Side-chain replacements in a minibinder for an FMN-binding protein

The target was a pyridoxamine 5'-phosphate oxidase-related FMN-binding protein from Actinomycetes.

Target sequence: MKLDSAGLQVLFPQECMALLATAPIGRIVFTDRALPAVQPVNFVLDGTDIVIRTTVGSKLAAATRRTIVAFEADDFDPQGRTGWSVTVVGHARAVDDPQEAARLAGLPLMPWAPGERDHFIVIEAEQVSGRRITGS

Starting minibinder sequence: SPMTEHERRLAVAAVYLASIEAAIERRGEGEWEYVRTRFNARPPRVVLRNVRTGEEVVVEFPLAELEREAAQ

Co-folded model of the target and the binder:
């Protein structure tokens, strides 16, 4: 078991991705007109890719065309002060191919807004890191 | 019940990530760390870095082998 300088358990990539698979909500961190932006999103994993469903023309869709982003999910029990946090860094891309979009529409991922045309953003998980948070 | 394509891709990804951990362990405890993964590359691959020297190497994981392991 590896600990960081704060005494948190450092997680290997396999456990990081397994933990991400249990969380329904994460946060994408991106650059919007030279400023950092953070947005909560629903997501699902497709292999090691993070798939986000949004709308065409969204600020998020425009900002994530072939850019490096971060993605974070966590689950923390404040009573027990236990949980985990996982961060992914990698390239985000918009899905322009209609056949790929149709395939991604079959994933168990809720639409961003009812009645809106679906648009998908895919984050390739290039760097994966995580910590286990213990209550002692 | 038959595994869905989604479930199969997750299983292959899990084998891939475990294989990265194994590749690091084979190179010696604490000697190497991963820098980035490219599961969608063909073949899937990882960049590892020697923590002492900064040397980087690429380790490849043939997809067919990952798929066979995931099917077991």
């Amino acid at each position: 078991m590896k600990l960081d300088s704060a005494g948190l358990q450092v997680l290997f990539p396999q456990e990081c991705m397994a933990l991400l698979a249990t969380a329904p909500i994460g946060r994408i961190v991106f650059t919007d007109r030279a400023l950092p932006a953070v947005q909560p999103v629903n997501f699902v994993l497709d292999g090691t890719d993070i798939v986000i469903r949004t709308t065409v023309g969204s600020k998020l869709a425009a900002a994530t065309r072939r850019t490096i982003v971060a993605f974070e999910a966590d689950d923390f029990d404040p009573q027990g002060r236990t949980g985990w946090s996982v961060t992914v860094v990698g390239h985000a891309r918009a899905v322009d191919d209609p056949q790929e979009a149709a395939r991604l529409a079959g994933l168990p991922l809720m639409p961003w807004a009812p009645g809106e045309r679906d648009h998908f953003i895919v984050i390739e998980a290039e760097q994966v890191s995580g910590r286990r948070i213990t209550g002692s | 019940s038959p595994m869905t394509e989604h479930e199969r891709r997750l299983a292959v990804a899990a084998v891939y990530l475990a294989s990265i951990e194994a590749a690091i362990e084979r190179r010696g405890e604490g000697e190497w760390e991963y820098v980035r993964t490219r599961f969608n590359a063909r073949p899937p691959r990882v960049v590892l870095r020697n923590v002492r020297t900064g040397e980087e190497v690429v380790v490849e994981f043939p997809l067919a082998e990952l798929e066979r392991e995931a099917a077991q």

All structures and binding outcomes described here were predicted by computation, and none was measured.

The first mutant, Arg9Glu, was predicted to bind far worse than the starting design. Arg9, in the binder's first helix, had formed a salt bridge with target Asp46, despite lying near target Arg103. The mutant could not be placed reliably on the target, possibly because the new carboxylate repelled Asp46.

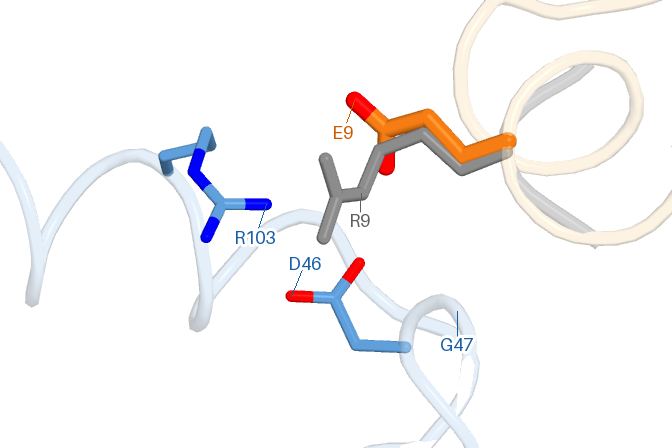
Arg9Glu overlaid on the earlier pose, with the old side chain in gray, the new one in orange, and target Asp46, Gly47 and Arg103 in blue. Here and below, any dashes link polar atoms that lie close in one sampled model; the discussion ignores those that don't recur across predictions.

Together, Ala18Ile, Glu21Ile and Arg36Trp made predicted binding much weaker than that of the starting design. In the binder's helix, Ala18 had grazed target Gln14 and Glu21 had rested on target Phe12, while Arg36 in its first strand had skimmed target Glu126 and Gln127. No dependable pose emerged, and the loss could not be assigned to any one replacement.

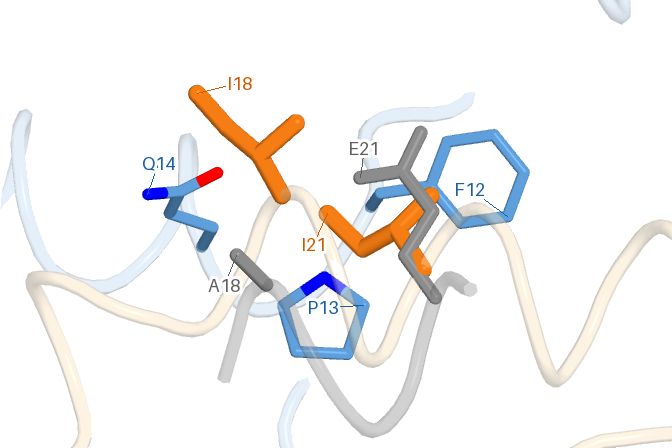
Glu21Ile and Ala18Ile overlaid on the earlier pose, beside target Phe12, Pro13 and Gln14.

Arg36Leu gave a far better predicted binder, which became the running best. Leucine packed against target Glu126, which arginine had only brushed, so a compact nonpolar group may have suited the glutamate's methylene groups better than a long, charged one. Elsewhere, binder Glu5 met target Arg103, and binder His6 gained packing and a hydrogen bond with target Asp46.

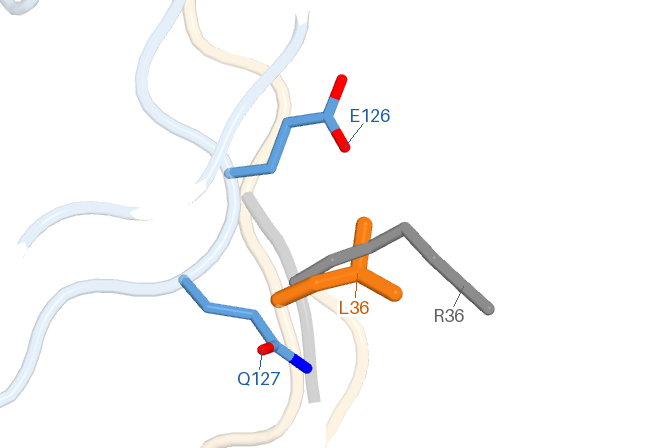
Arg36Leu with target Glu126 and Gln127.

Leu17Ile was predicted to be very harmful to the running best. Both isomers reached from the binder's helix to target Pro13, Gln14, Met17 and Thr48. However, binder His6 lost its contacts with target Asp46, and binder Arg9 lost a hydrogen bond to that residue's backbone, while the backbone of binder Val35 gained one to target Gln127. Isoleucine branches nearer the main chain and may have fitted the helix or the pocket less well.

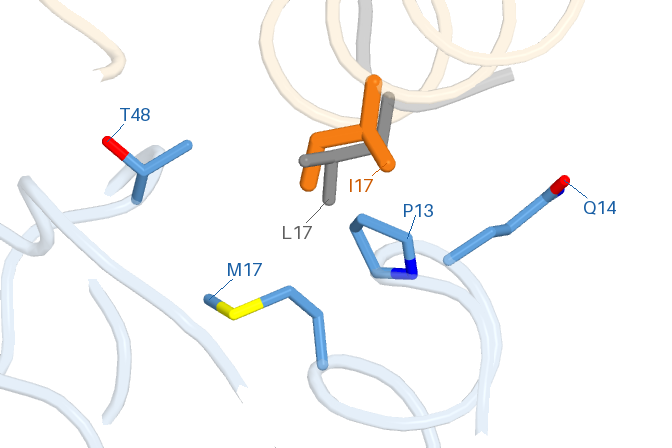
Leu17Ile among target Pro13, Gln14, Met17 and Thr48.

With Asn40Asp, predicted binding was much weaker. The asparagine, in a binder loop, had hydrogen-bonded to target Asp49. Aspartate lacks the amide donor, and it placed a negative charge near target Glu126, a likely source of repulsion. Binder Leu10, Tyr34 and Phe39 also lost contacts, although binder Ile24 reached target Phe12.

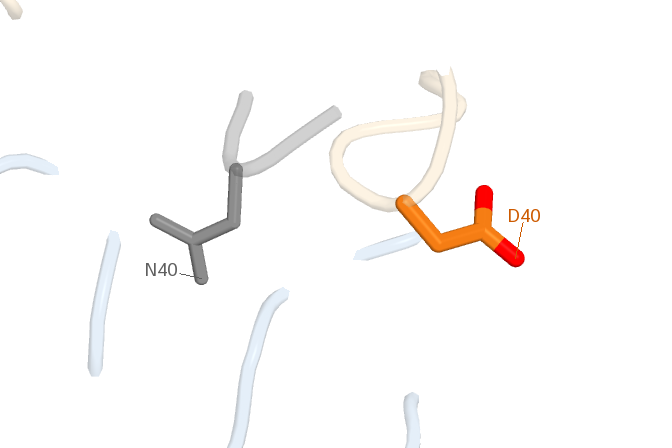
Asn40Asp with the old binder overlaid on the new pose and no target residue near enough to draw.

The mutant combining Ser1Gly, Leu10Gln and Glu21Arg was predicted to bind better, and all three replacements were carried forward. Where Leu10 had leaned on target Leu45, Gln10 lay against target Asp46 and hydrogen-bonded to the backbone of target Gly47. Arg21 kept the contact with target Phe12, and position 1 had no stable partner before or after. Binder Ile24 also settled on Phe12, and binder Glu33 formed a salt bridge with target Lys2. The share owed to each replacement remained unknown.

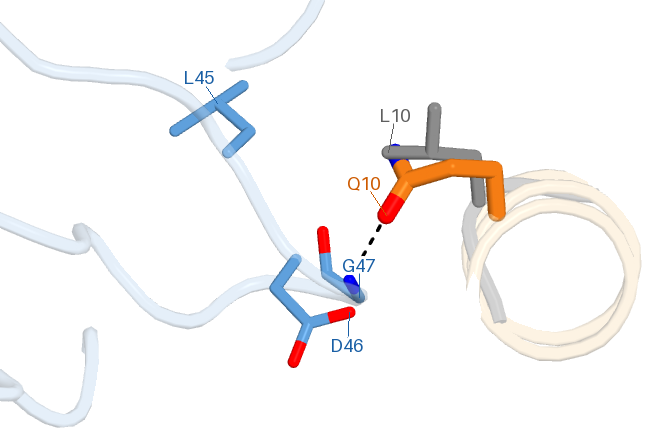
Leu10Gln with target Leu45, Asp46 and Gly47.

Leu17Ile, made on this new running best, gave a far poorer predicted binder. The side chain still met target Pro13, Gln14, Met17 and Thr48, so the contacts did not explain the loss. Its recurrence in a second background suggested that leucine's shape mattered, beyond its hydrophobicity.

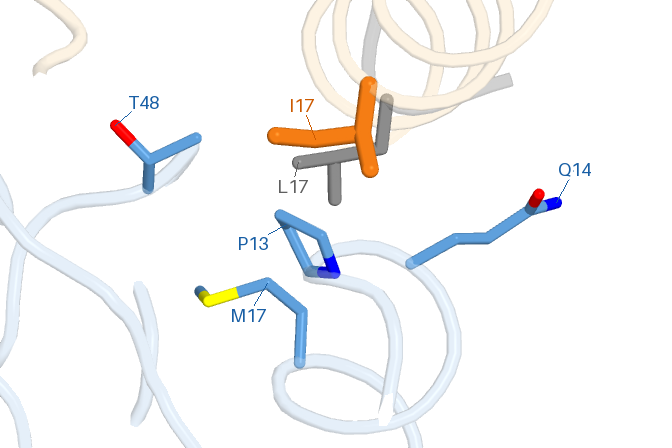
Leu17Ile in the new background, with target Pro13, Gln14, Met17 and Thr48.

Tyr34Ala was predicted to be helpful and joined the running best. From the binder's first strand, tyrosine had contacted target Pro13, Gln127 and Val128 and hydrogen-bonded to the backbone of target Glu126 and Val128. Alanine merely brushed Pro13. Meanwhile, binder Arg9 gained packing against target Asp46 and Gly47, and binder Arg21 gained a hydrogen bond to target Gln14, while binder Glu5 and His6 parted from target Arg103 and Asp46, respectively. Removing the ring may have let the binder settle more favorably overall.

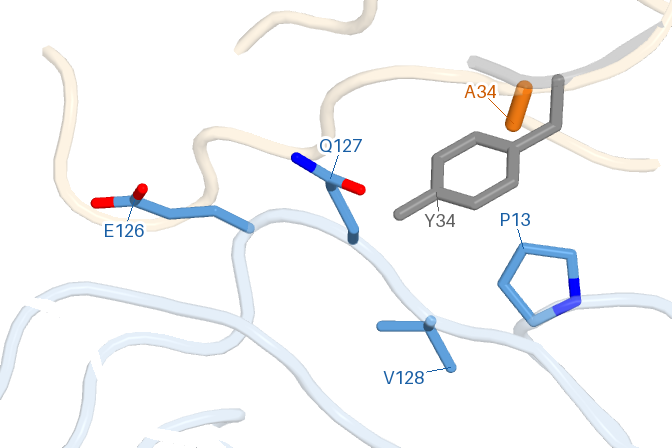
Tyr34Ala with target Pro13, Glu126, Gln127 and Val128.

The Thr37Ser mutant was predicted to bind worse. Serine preserved the main-chain hydrogen bond between the binder's strand and target Glu126, but lost threonine's side-chain bonds to the backbone of target Ala125 and Glu126. The bond from binder Arg21 to target Gln14 also disappeared. Both residues carry a hydroxyl, so threonine's methyl group may have helped to orient it or to steady the strand.

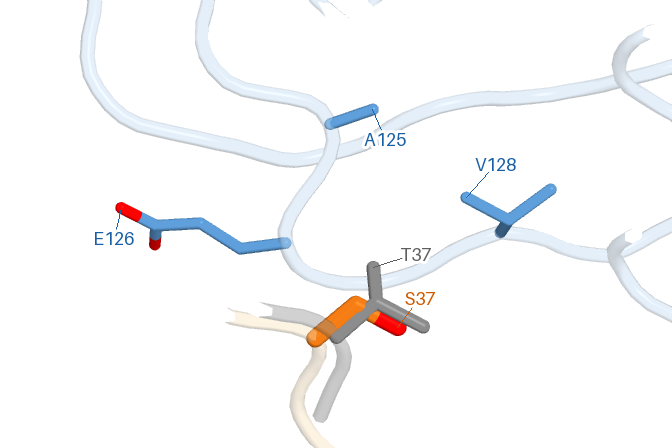
Thr37Ser with target Ala125, Glu126 and Val128.

Ala18Arg left predicted binding about the same and was not retained. Both side chains made only glancing contact with target Gln14, suggesting that this helix position lay at the rim of the interface, with room for a long, charged residue.

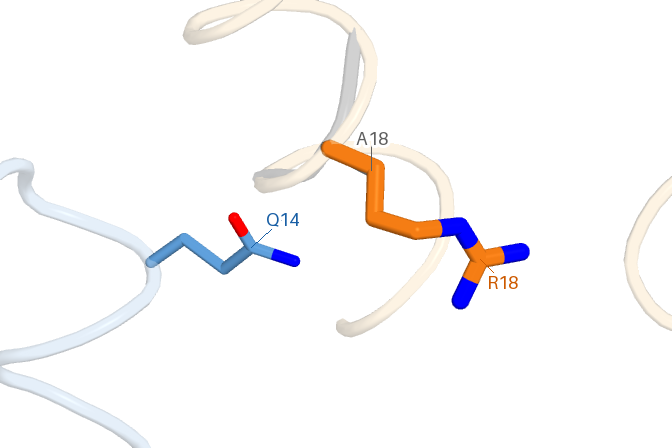
Ala18Arg beside target Gln14.

Gln10Arg, Arg21Ile and Asn40Lys were jointly predicted to be very harmful, and no reliable pose was found. Each outgoing binder residue had made a hydrogen bond: Gln10 to the backbone of target Gly47, Arg21 to target Gln14, and Asn40 to target Asp49. Disrupting these bonds was a plausible cause, though this mutant could not separate their effects.

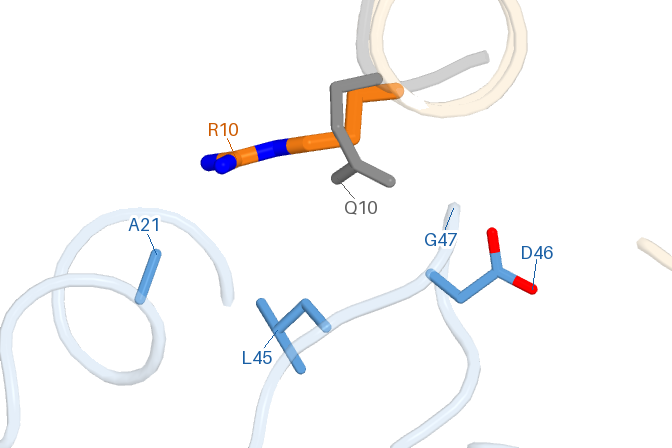
Gln10Arg with target Ala21, Leu45, Asp46 and Gly47.

The reversion Leu36Arg made predicted binding far weaker. Packing against target Glu126 dwindled to a light touch, and binder Arg21 lost its hydrogen bond to target Gln14. The predictions thus preferred leucine in both directions of the exchange, even though arginine might have seemed the natural partner for a glutamate.

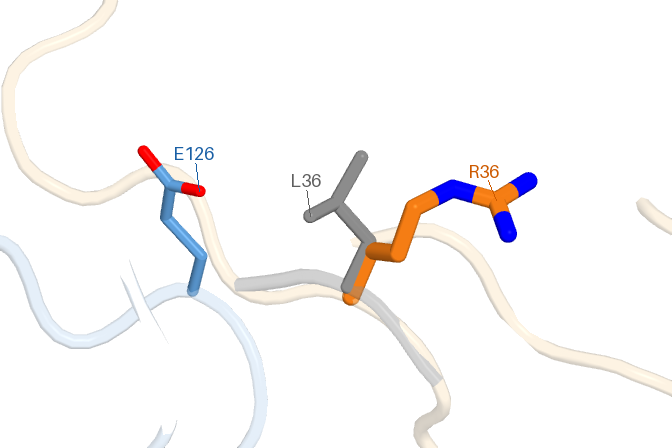
Leu36Arg beside target Glu126.

Glu25Ile was predicted to be harmless but brought no clear gain, so the running best stood. Either residue at this helix position scarcely reached target Phe12, probably too little contact for added hydrophobicity to matter.

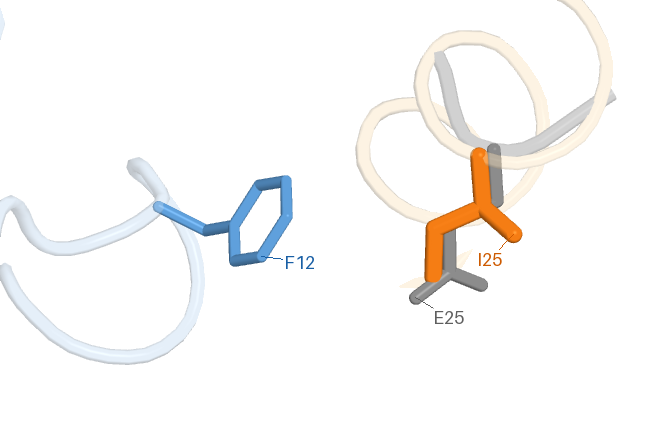
Glu25Ile beside target Phe12.

Arg21Ile on its own produced a far poorer predicted binder. Isoleucine lay against target Phe12 and Gln14 but could not reproduce arginine's hydrogen bond to Gln14. In this background, arginine's pairing of an aliphatic stem with a polar tip appeared to serve better than nonpolar contact alone.

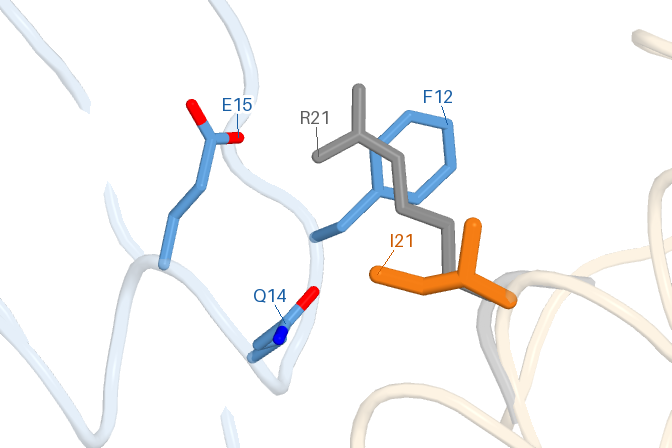
Arg21Ile with target Phe12, Gln14 and Glu15.

The His6Tyr mutant was predicted to bind about as well as the running best, and histidine was kept. Near the start of the binder's helix, tyrosine maintained the contact with target Leu107, extended it to target Pro108 and hydrogen-bonded to the backbone of target Leu45. Why these additions brought no gain was unclear from the contacts.

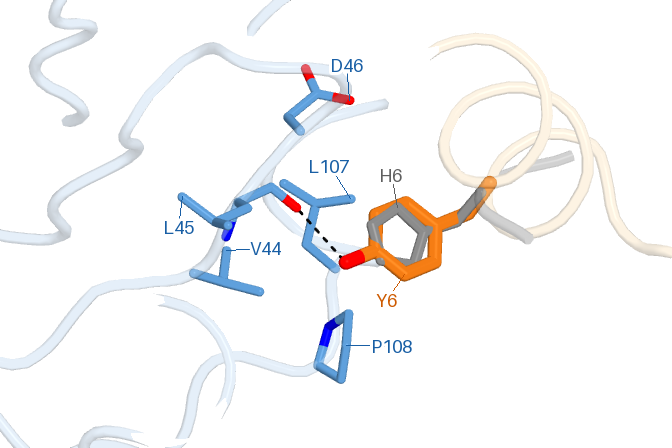
His6Tyr with target Val44, Leu45, Asp46, Leu107 and Pro108.

With Arg9His, predicted binding was essentially unchanged, and arginine stayed. Histidine preserved the packing against target Asp46 and Gly47. It gave up the salt bridges to target Asp46 and Asp49, but also removed a positive charge near target Arg103, and these effects may have offset each other. The Arg9Glu result therefore seemed to reflect the arrival of a negative charge more than the loss of a salt bridge.

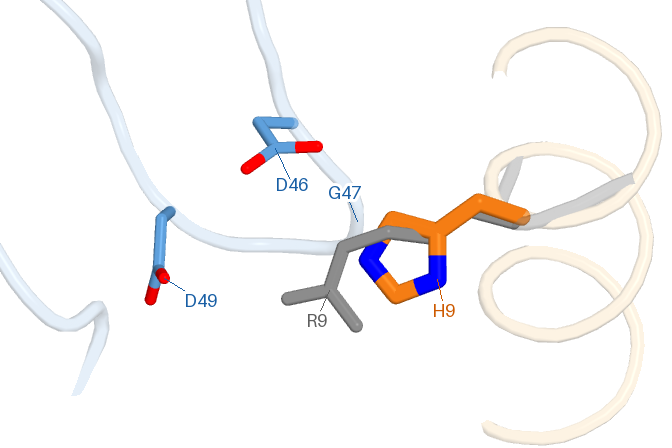
Arg9His with target Asp46, Gly47 and Asp49.

The best design overall carried Ser1Gly, Leu10Gln, Glu21Arg, Tyr34Ala and Arg36Leu. It was predicted to bind far better than the starting design, and its interface was modelled with confidence.

Final sequence: GPMTEHERRQAVAAVYLASIRAAIERRGEGEWEAVLTRFNARPPRVVLRNVRTGEEVVVEFPLAELEREAAQ

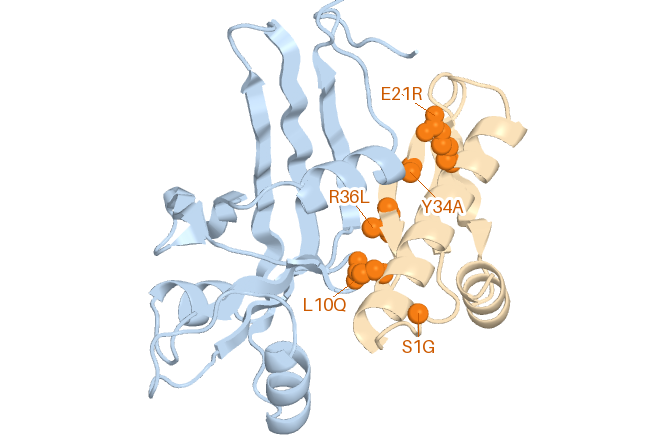
The whole final complex, with the target in pale blue, the binder in pale orange and the side chains that differ from the start as orange spheres.

Against this target, the predictions favored an interface shared between a helix, a strand and the loop that follows it. On the binder's helix, they favored leucine at 17, seated among target Pro13, Gln14, Met17 and Thr48, and arginine at 21, spanning target Phe12 and Gln14. Position 9 accepted arginine or histidine against target Asp46 and Gly47. Glutamine at 10 hydrogen-bonded to the same stretch, although its contribution was never isolated. On the binder's strand and loop, the preferences were alanine over tyrosine at 34, leucine at 36 against target Glu126, threonine at 37 for bonding to the target backbone, and a neutral amide at 40 facing target Asp49.

Binder positions 6, 18 and 25 tolerated the single replacements tried without predicted benefit. The predictions disfavored acidic residues at 9 and 40, isoleucine at 17 or 21, arginine at 36 and serine at 37.